Changing a nanobody against RecX, variant by variant

The target was the regulatory protein RecX from an Alphaproteobacteria bacterium.

Target sequence: MNIKTQNTSAPKQKKRTPRPPKKITPTYLHNAGLYYLQRFAASSAHFREVMMRKVKKSCHYHKDQNYEDCAQMVDALVEQFASSGLLDDSAYTRGVVTSLRRSGKSRRAIIAKLKQKGLSDDMIERTLTAYDDDSAGSSADAELTAALNFARKKRLGPFTRDKETPPEKALASMARAGFSYDVCKTVLEMEPKAAQARLTHRYF

Starting nanobody, numbered sequentially along the chain: DVQLQESGGGLVQAGGSLRLSCAASGSTGSIYLMGWWRQAPGKEREFVARITSDGDTRLADSVKGRFTISIDSAENTLALQMNRLKPEDTAVYYCFALASGLYWGQGTQVTVSS

Structure prediction before any mutation:
Amino acid sequence: MNIKTQNTSAPKQKKRTPRPPKKITPTYLHNAGLYYLQRFAASSAHFREVMMRKVKKSCHYHKDQNYEDCAQMVDALVEQFASSGLLDDSAYTRGVVTSLRRSGKSRRAIIAKLKQKGLSDDMIERTLTAYDDDSAGSSADAELTAALNFARKKRLGPFTRDKETPPEKALASMARAGFSYDVCKTVLEMEPKAAQARLTHRYF
Amino acid sequence: DVQLQESGGGLVQAGGSLRLSCAASGSTGSIYLMGWWRQAPGKEREFVARITSDGDTRLADSVKGRFTISIDSAENTLALQMNRLKPEDTAVYYCFALASGLYWGQGTQVTVSS
Repeated sequence: MNIKTQNTSAPKQKKRTPRPPKKITPTYLHNAGLYYLQRFAASSAHFREVMMRKVKKSCHYHKDQNYEDCAQMVDALVEQFASSGLLDDSAYTRGVVTSLRRSGKSRRAIIAKLKQKGLSDDMIERTLTAYDDDSAGSSADAELTAALNFARKKRLGPFTRDKETPPEKALASMARAGFSYDVCKTVLEMEPKAAQARLTHRYF
Repeated sequence: DVQLQESGGGLVQAGGSLRLSCAASGSTGSIYLMGWWRQAPGKEREFVARITSDGDTRLADSVKGRFTISIDSAENTLALQMNRLKPEDTAVYYCFALASGLYWGQGTQVTVSS
């Protein structure tokens, strides 16, 4: 017997209990996956991890579910999204590299970020090298350009407005950002006009 | 944020052609992949085609040889050239983009009559 309750009073200020997790079905996972991707870009490995957290929570609550069967549904979803282009680790990696290089991130910082996103070392290194070769002609030139952008943004070395930052503090800042000593030295010893010109006309 | 607007849908006889377009606006510099899905009446959405920012293309087996996907970077517009259309191509076609997340257009109806 279904009894409909109608609350016509003004809503009370209430503590809300968490809704119980839904049971795992292919349709549920598909919809949850699309919802996640509408908010966040993801590698296949990170996407799988997110879906598996839902499976783990659901199987803990609904004990009549087989965990391995649910995990196989997640693996099928990952493959479906990969074959349909919603997950594309190569394209994702290129996108992240592009964004981080444009914001002046070092090779080490980019590698660390992409590993955090679940991408393999081999894919990261191949993608970053290919991007740097295409965009700057070499990995060394791309790293130097990124270091110049970092120093400009932080007003270090040739980009300082006065001599407020001691040389050793500027070096430490760049090293924490992941730039090698040789790159830091090159940037911090560069003449102000040469540094500005390199960022403005590096393709001529 | 990315906004997507499809155009070019309509009614066409079997064997005919249509060209769909998808204009992207907003934070388009972060887009690394664009493509098309479709949804026929009473069916789930299915992948049609996608293109990456470096020009790598992929098409579903059901449309290979008939559809071509391209980007006009000067106009920031994704295109889907659909040739030798069949009644089973009848669907709402959705543009999508991958950037900071997944973005969808509103869809454009393609109807292929026999």

All structures and binding effects described here were predicted by computation, and none was measured.

The first variant changed the nanobody's Thr52 to Asp and Asp54 to Asn in CDR2, and Leu98 to Val in CDR3. The starting design had no reliable placement on RecX, so the old residues had no known partners. Predicted affinity was lower, and the starting design remained the template, the best design so far. The variant could not be placed reliably either, leaving no contacts to explain the drop.

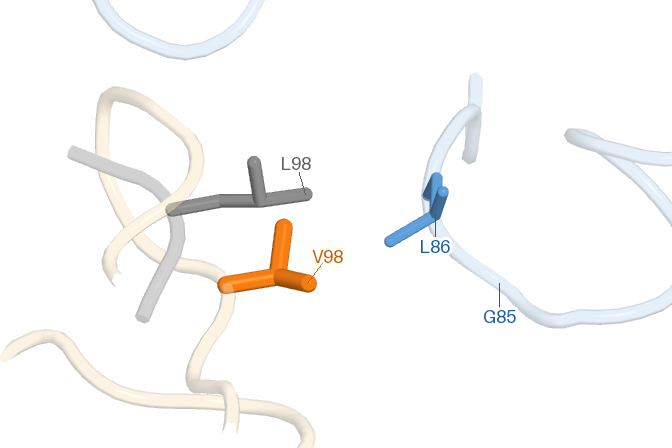
Leu98 to Val near RecX Gly85 and Leu86, with the old side chain in gray, the new one in orange and target residues in blue. The close-ups each come from a single predicted structure, whose polar contacts are dashed; a bond that most other predictions lack is treated as absent in the text.

From the same template, Thr52 went to Trp, Leu98 to Thr and Leu102 to Trp. This variant was predicted to bind more weakly and was set aside. Its position on the target was just as uncertain, so the cause was unclear.

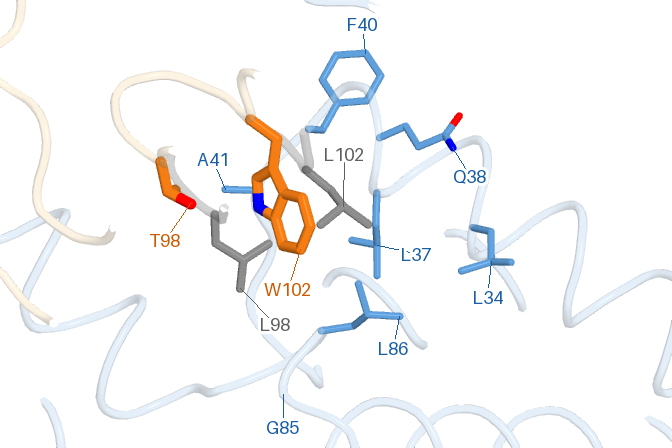
Leu102 to Trp and Leu98 to Thr, with RecX Leu34, Leu37, Ala41 and Leu86.

Next came Gly29 to Ser in CDR1, another position without known contacts. The change was predicted to stabilize the complex, and this variant became the template. Ser29 made no consistent contact with RecX. Serine allows fewer backbone conformations than glycine, so it may have helped by steadying the loop.

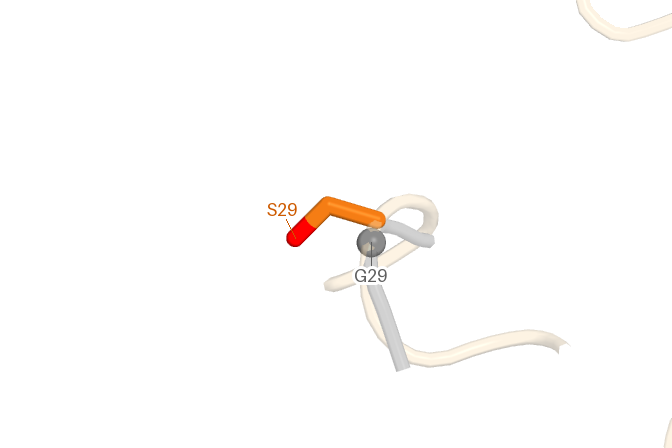
Gly29 to Ser, with no target residue close enough to be drawn.

Leu33, in CDR1, rested against the target's Asp88 and was changed to Ile. The modelled interface improved, and the change was kept. Ile33 reached RecX Ala91 as well as Asp88, while the neighboring Tyr32 traded the target's Gly95 for Ala41. Isoleucine branches closer to the backbone than leucine, a shape that probably suited this patch better.

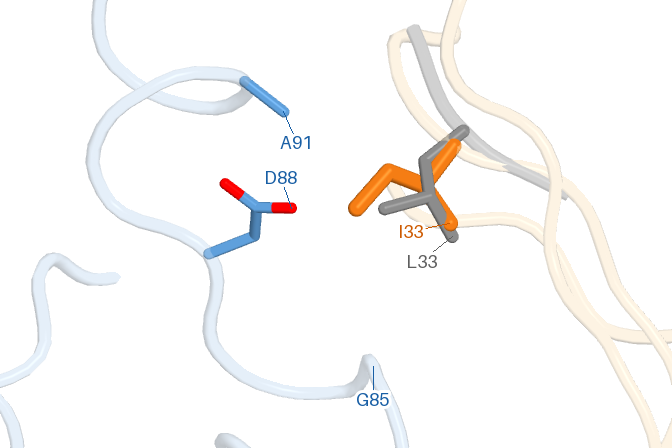
Leu33 to Ile beside RecX Gly85, Asp88 and Ala91.

The following variant combined Tyr32 to Thr, Ala99 to Gly and Gly101 to Leu. Tyr32 had lain against RecX Ala41, Ala91 and Tyr92. In CDR3, Ala99 had grazed the target's Ala41, and Gly101 its stretch from Leu37 to Ala41. Predicted affinity was higher, and all three changes entered the template.

The nanobody shifted on the target. Thr32 kept only Ala91, Gly99 had no regular partner, and Leu101 settled against Phe40 and Ala41. The nanobody's Ile33 and Phe96 gained contact with RecX Gly85, and its Trp104 with Gln38. Ile33 left Ala91, and two salt bridges disappeared, from the nanobody's Arg50 to Asp88 and its Asp54 to Arg94. The new packing apparently outweighed these losses, though no single change could be credited.

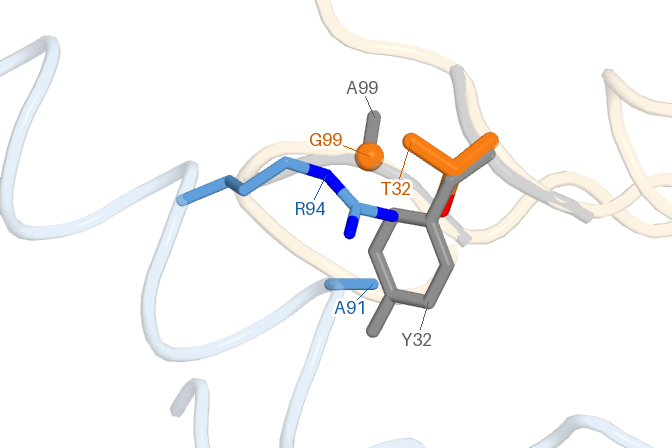
Tyr32 to Thr and Ala99 to Gly near RecX Ala91 and Arg94, with the old binder laid onto the new pose.

Thr52, which had no steady partner, was then changed to Tyr, while Leu101, against RecX Phe40 and Ala41, went back to Gly. The variant was predicted to bind much more tightly and took over as the template.

The nanobody moved again. Tyr52 lay against the target's Asp88 and hydrogen-bonded to it, while Gly101 only brushed Ala41 and Tyr92. In CDR1, Ser29 gained a hydrogen bond to RecX Arg102, and Ser30 met the helix at Gly95 and Thr98. Tyrosine's reach and hydroxyl suit a carboxylate partner, and removing the leucine may have let the loops settle closer, but the two effects were not separated.

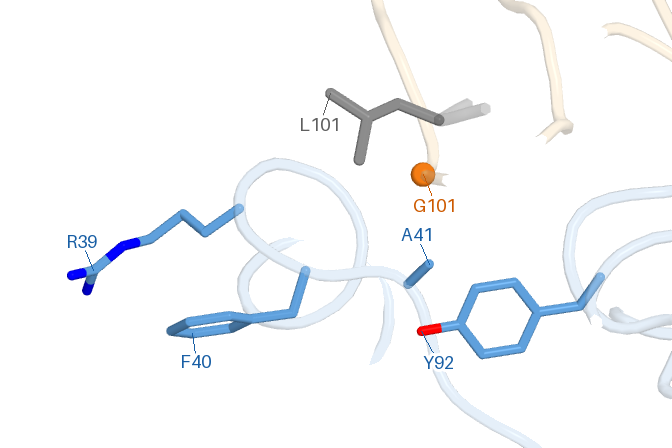
Leu101 to Gly beside RecX Arg39, Phe40, Ala41 and Tyr92.

Ser100 in CDR3 lightly touched the target's Tyr92, Gly95, Val96 and Ser99. Changing it to Leu made the modelled interface deteriorate sharply, so the serine stayed. Leu100 did press against RecX Gly95 and Thr98, but the nanobody lost the hydrogen bond from Ser29 to Arg102 and the contacts of Ser30 with Thr98 and Leu102 with Ala41. The larger side chain probably acted as a wedge, holding its neighbors off the target.

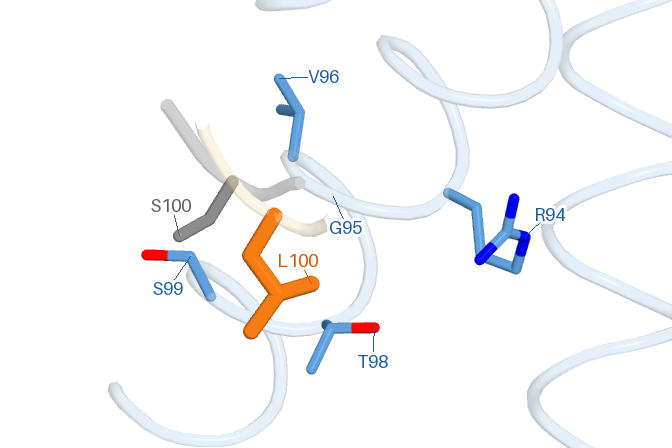
Ser100 to Leu against RecX Gly95, Val96, Thr98 and Ser99.

Another variant changed Gly99 to Tyr, Ser100 to Lys and Leu102 to Gly. The first two skimmed the target helix between Ala91 and Ser99, and Leu102 sat against RecX Leu37, Ala41 and Leu86. Predicted affinity was far lower, and the template stood. No dependable binding position remained. Crowding the helix, emptying a hydrophobic patch or both could have been responsible.

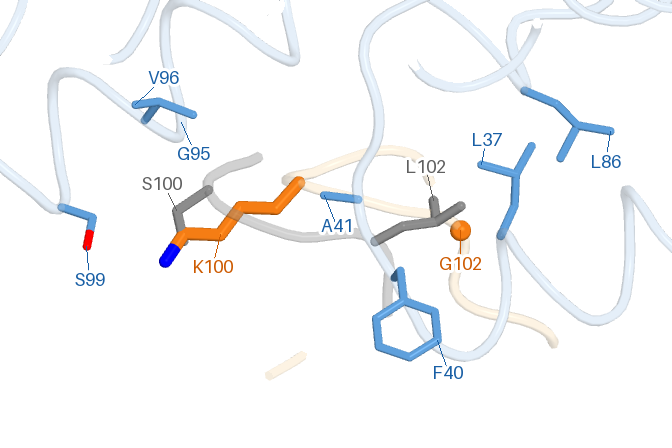
Leu102 to Gly and Ser100 to Lys, with RecX Leu37, Ala41, Leu86, Gly95 and Ser99.

Phe96, at the base of CDR3, lay on the target's Gly85 and Leu86. Its change to Leu was predicted to destabilize the complex greatly and was not kept. The model could no longer place the nanobody with confidence. A glycine leaves the target's backbone exposed, and a flat ring probably covers such a surface better than a branched side chain.

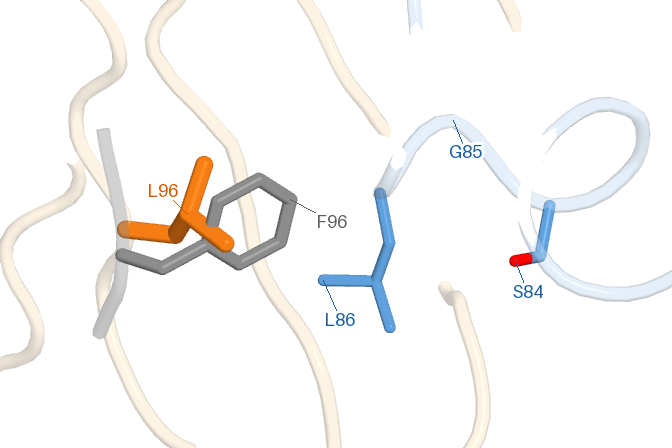
Phe96 to Leu next to RecX Ser84, Gly85 and Leu86.

Ile33 to Leu, Arg58 to Asn and Ser100 to Arg were tried together. In the template, Ile33 touched RecX Gly85, Asp88 and Ala91, Arg58 in CDR2 touched Ser83, and Ser100 skimmed the helix around Gly95. The variant was predicted to bind far more weakly and was dropped. It had no reliable placement. The earlier single changes made Leu33 and the bulk at position 100 plausible causes.

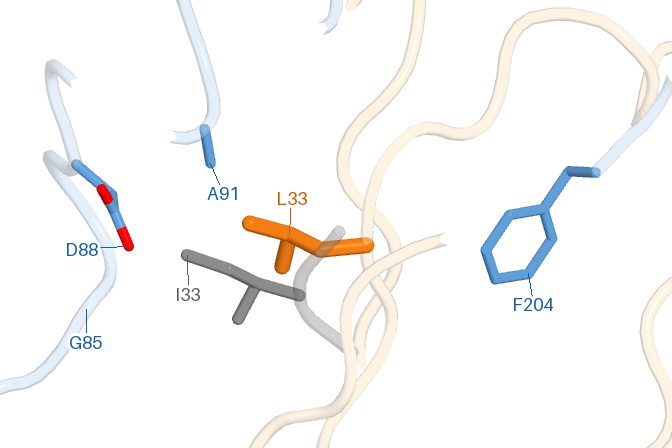
Ile33 to Leu near RecX Gly85, Asp88 and Ala91.

Arg58, resting on the target's Ser83, was next changed on its own to Tyr. Predicted affinity was about the same, and the template kept its arginine. Tyr58 made the same contact, suggesting that a positive charge was not needed there.

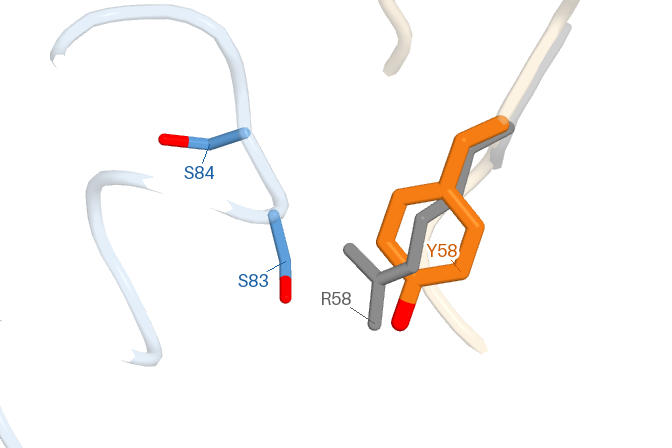
Arg58 to Tyr beside RecX Ser83 and Ser84.

The next variant carried Thr32 to Asp, Arg58 to Ile and Gly99 to Lys. Thr32 had contacted RecX Ala91 and Arg58 had contacted Ser83, while Gly99 grazed Ala91, Tyr92, Gly95 and Val96. The modelled interface deteriorated badly, and none of the changes was retained. The nanobody's position became uncertain. Charged groups may have been hard to bury against this largely nonpolar part of the helix, although Ile58 could also have contributed.

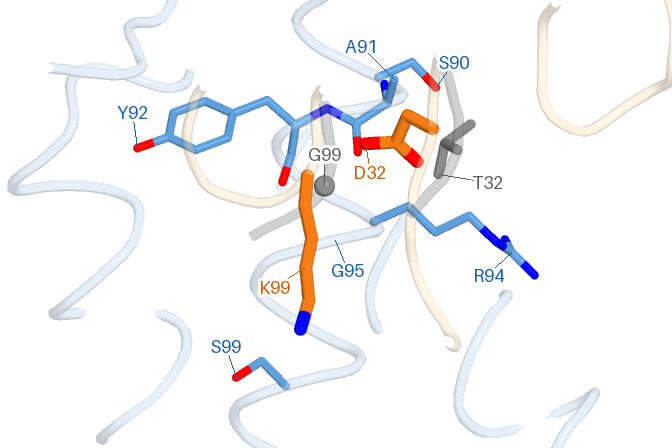
Thr32 to Asp and Gly99 to Lys near RecX Ala91, Tyr92, Arg94 and Gly95, with the variant laid onto the earlier design's pose.

Ser29, hydrogen-bonded to RecX Arg102, was changed to Arg, and Phe96, on Gly85 and Leu86, to Trp. The pair left the predicted stability of the complex essentially unchanged, so the template stayed. Trp96 covered the same two residues, while Arg29 lay against the target's Arg102, bringing like charges together. The hydrogen bond to the backbone of RecX Ser83 passed from the nanobody's Arg50 to its Arg58, and its Leu98 gained Ala91 and Tyr92. Either both changes were tolerated or a gain offset a loss.

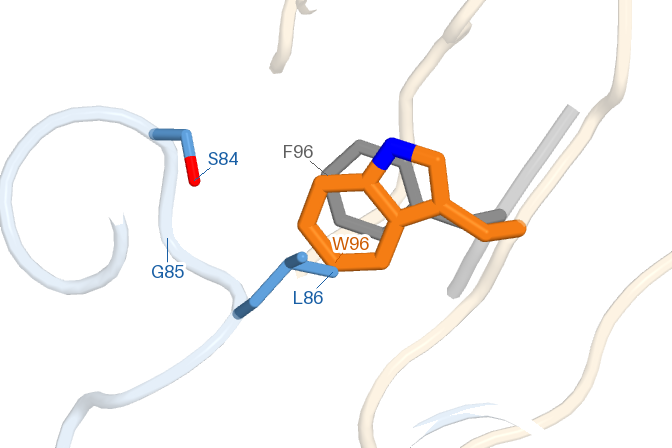
Phe96 to Trp beside RecX Ser84, Gly85 and Leu86.

Tyr52, which both leaned on and hydrogen-bonded to the target's Asp88, was changed to Trp. Predicted affinity was lower, and the tyrosine was retained. Trp52 touched RecX Asp88 and Ala91 but made no hydrogen bond, suggesting that the hydroxyl was worth more than a larger ring.

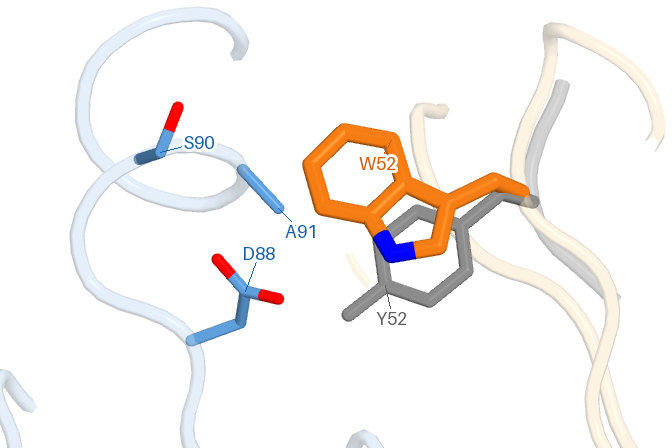
Tyr52 to Trp near RecX Asp88, Ser90 and Ala91.

Thr32 to Tyr was then paired with Ser100 to Asp, replacing a contact with RecX Ala91 and light touches around Gly95. This combination was predicted to destabilize the complex severely and was discarded. No trustworthy placement emerged. Tyr32 had been accommodated before the nanobody shifted, so it may no longer have fitted, or Asp100 may have put a charge too close to the helix.

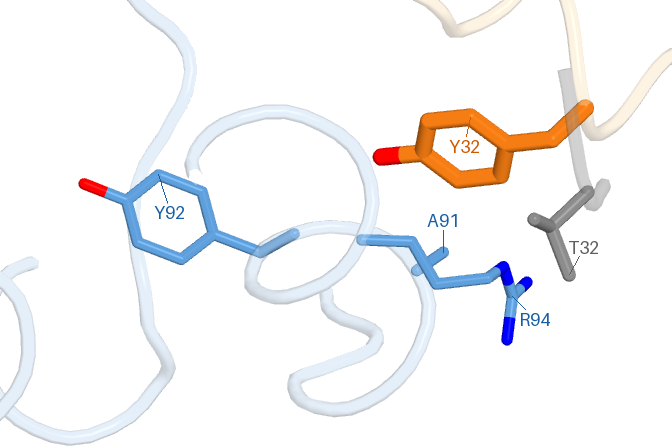
Thr32 to Tyr beside RecX Ala91, Tyr92 and Arg94.

Gly99 to Asn and Ser100 to Gly altered the two CDR3 residues that skimmed the target helix from Ala91 to Ser99. The variant was predicted to bind much more weakly, leaving the template in place. Both new residues still grazed RecX Ala91 and Gly95, but the nanobody shifted, with Ser29 losing its hydrogen bond to Arg102 and Ser30 leaving Gly95 and Thr98. Position 99 may have had no room for a side chain, or Gly100 may have loosened the loop.

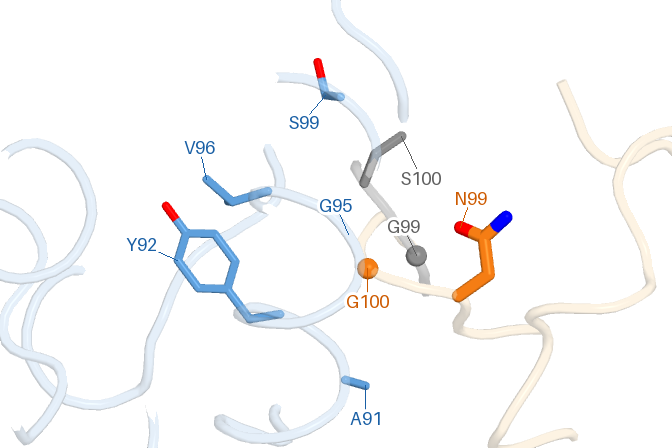
Ser100 to Gly and Gly99 to Asn along RecX Ala91, Tyr92, Gly95, Val96 and Ser99.

Phe96, over the target's Gly85 and Leu86, was also changed to Ile. Predicted affinity fell steeply, and the phenylalanine stayed. Ile96 lost Gly85 and only just reached Leu86. As with leucine, hydrophobicity without a broad ring seemed insufficient.

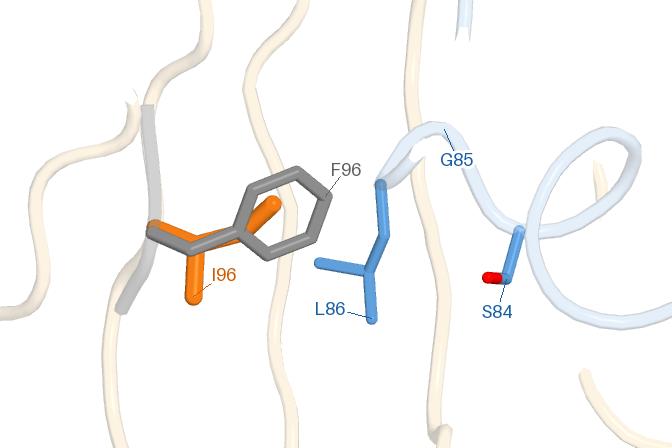
Phe96 to Ile near RecX Ser84, Gly85 and Leu86.

Tyr52 to Asn and Phe96 to Pro replaced the rings that met RecX Asp88 and the Gly85 and Leu86 pair, respectively. The modelled interface deteriorated greatly, and the variant was rejected. Neither new residue held a contact, probably because both were too short. The nanobody's Trp104 gained the target's Leu34, but Ser30 lost Gly95 and Thr98, and Ile33 lost Ala91.

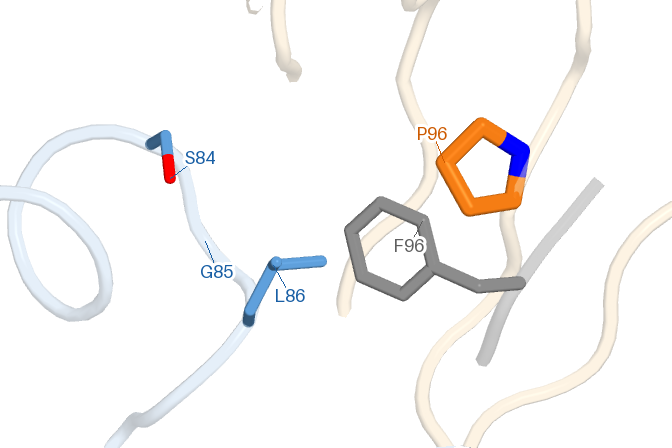
Phe96 to Pro beside RecX Ser84, Gly85 and Leu86.

The best design was therefore the sixth variant, which carried Gly29 to Ser, Tyr32 to Thr, Leu33 to Ile, Thr52 to Tyr and Ala99 to Gly, with position 101 back at glycine. It was predicted to bind far more tightly than the starting nanobody, through a confidently modelled interface.

Final sequence: DVQLQESGGGLVQAGGSLRLSCAASGSTSSITIMGWWRQAPGKEREFVARIYSDGDTRLADSVKGRFTISIDSAENTLALQMNRLKPEDTAVYYCFALGSGLYWGQGTQVTVSS

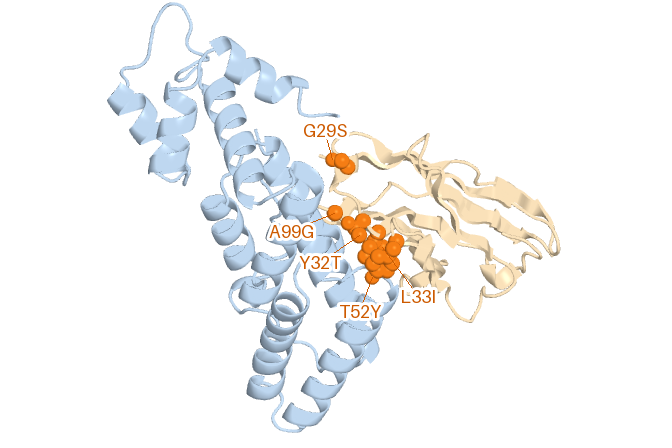
The whole final complex, with RecX in pale blue, the nanobody in pale orange and the side chains that differ from the start as orange spheres.

Against RecX, the predictions favored hydrophobic cover for the region around its Gly85 and Leu86. Nanobody position 96 needed an aromatic ring, with Phe retained, Trp apparently tolerated and Leu or Ile very costly. Around it, the nanobody's Leu102 met Leu37, Ala41 and Leu86, its framework Trp37 met Leu34, Phe81, Ser84 and Leu86, and its Trp104 met Gln38 and Leu86 while hydrogen-bonding to the backbone of Leu37. The framework also reached the target's His30 through Glu44 and Arg45, and Ser84 through Phe47, though no framework position was varied.

Near the target's Asp88, the predictions favored Ile over Leu at nanobody position 33 and a hydrogen-bonding Tyr over Trp at 52. Arg50 bonded to the backbone of RecX Ser83, where position 58 accepted either Arg or Tyr. Along the target helix from Ala91 to Arg102, the favored nanobody residues were small and uncharged: Ser29, Ser30, Thr32, Gly99, Ser100 and Gly101. The predictions argued against losing the rings at 52 and 96 and against bulk at 100, and, less directly because those changes came in groups, against bulk or charge at 32 and 99.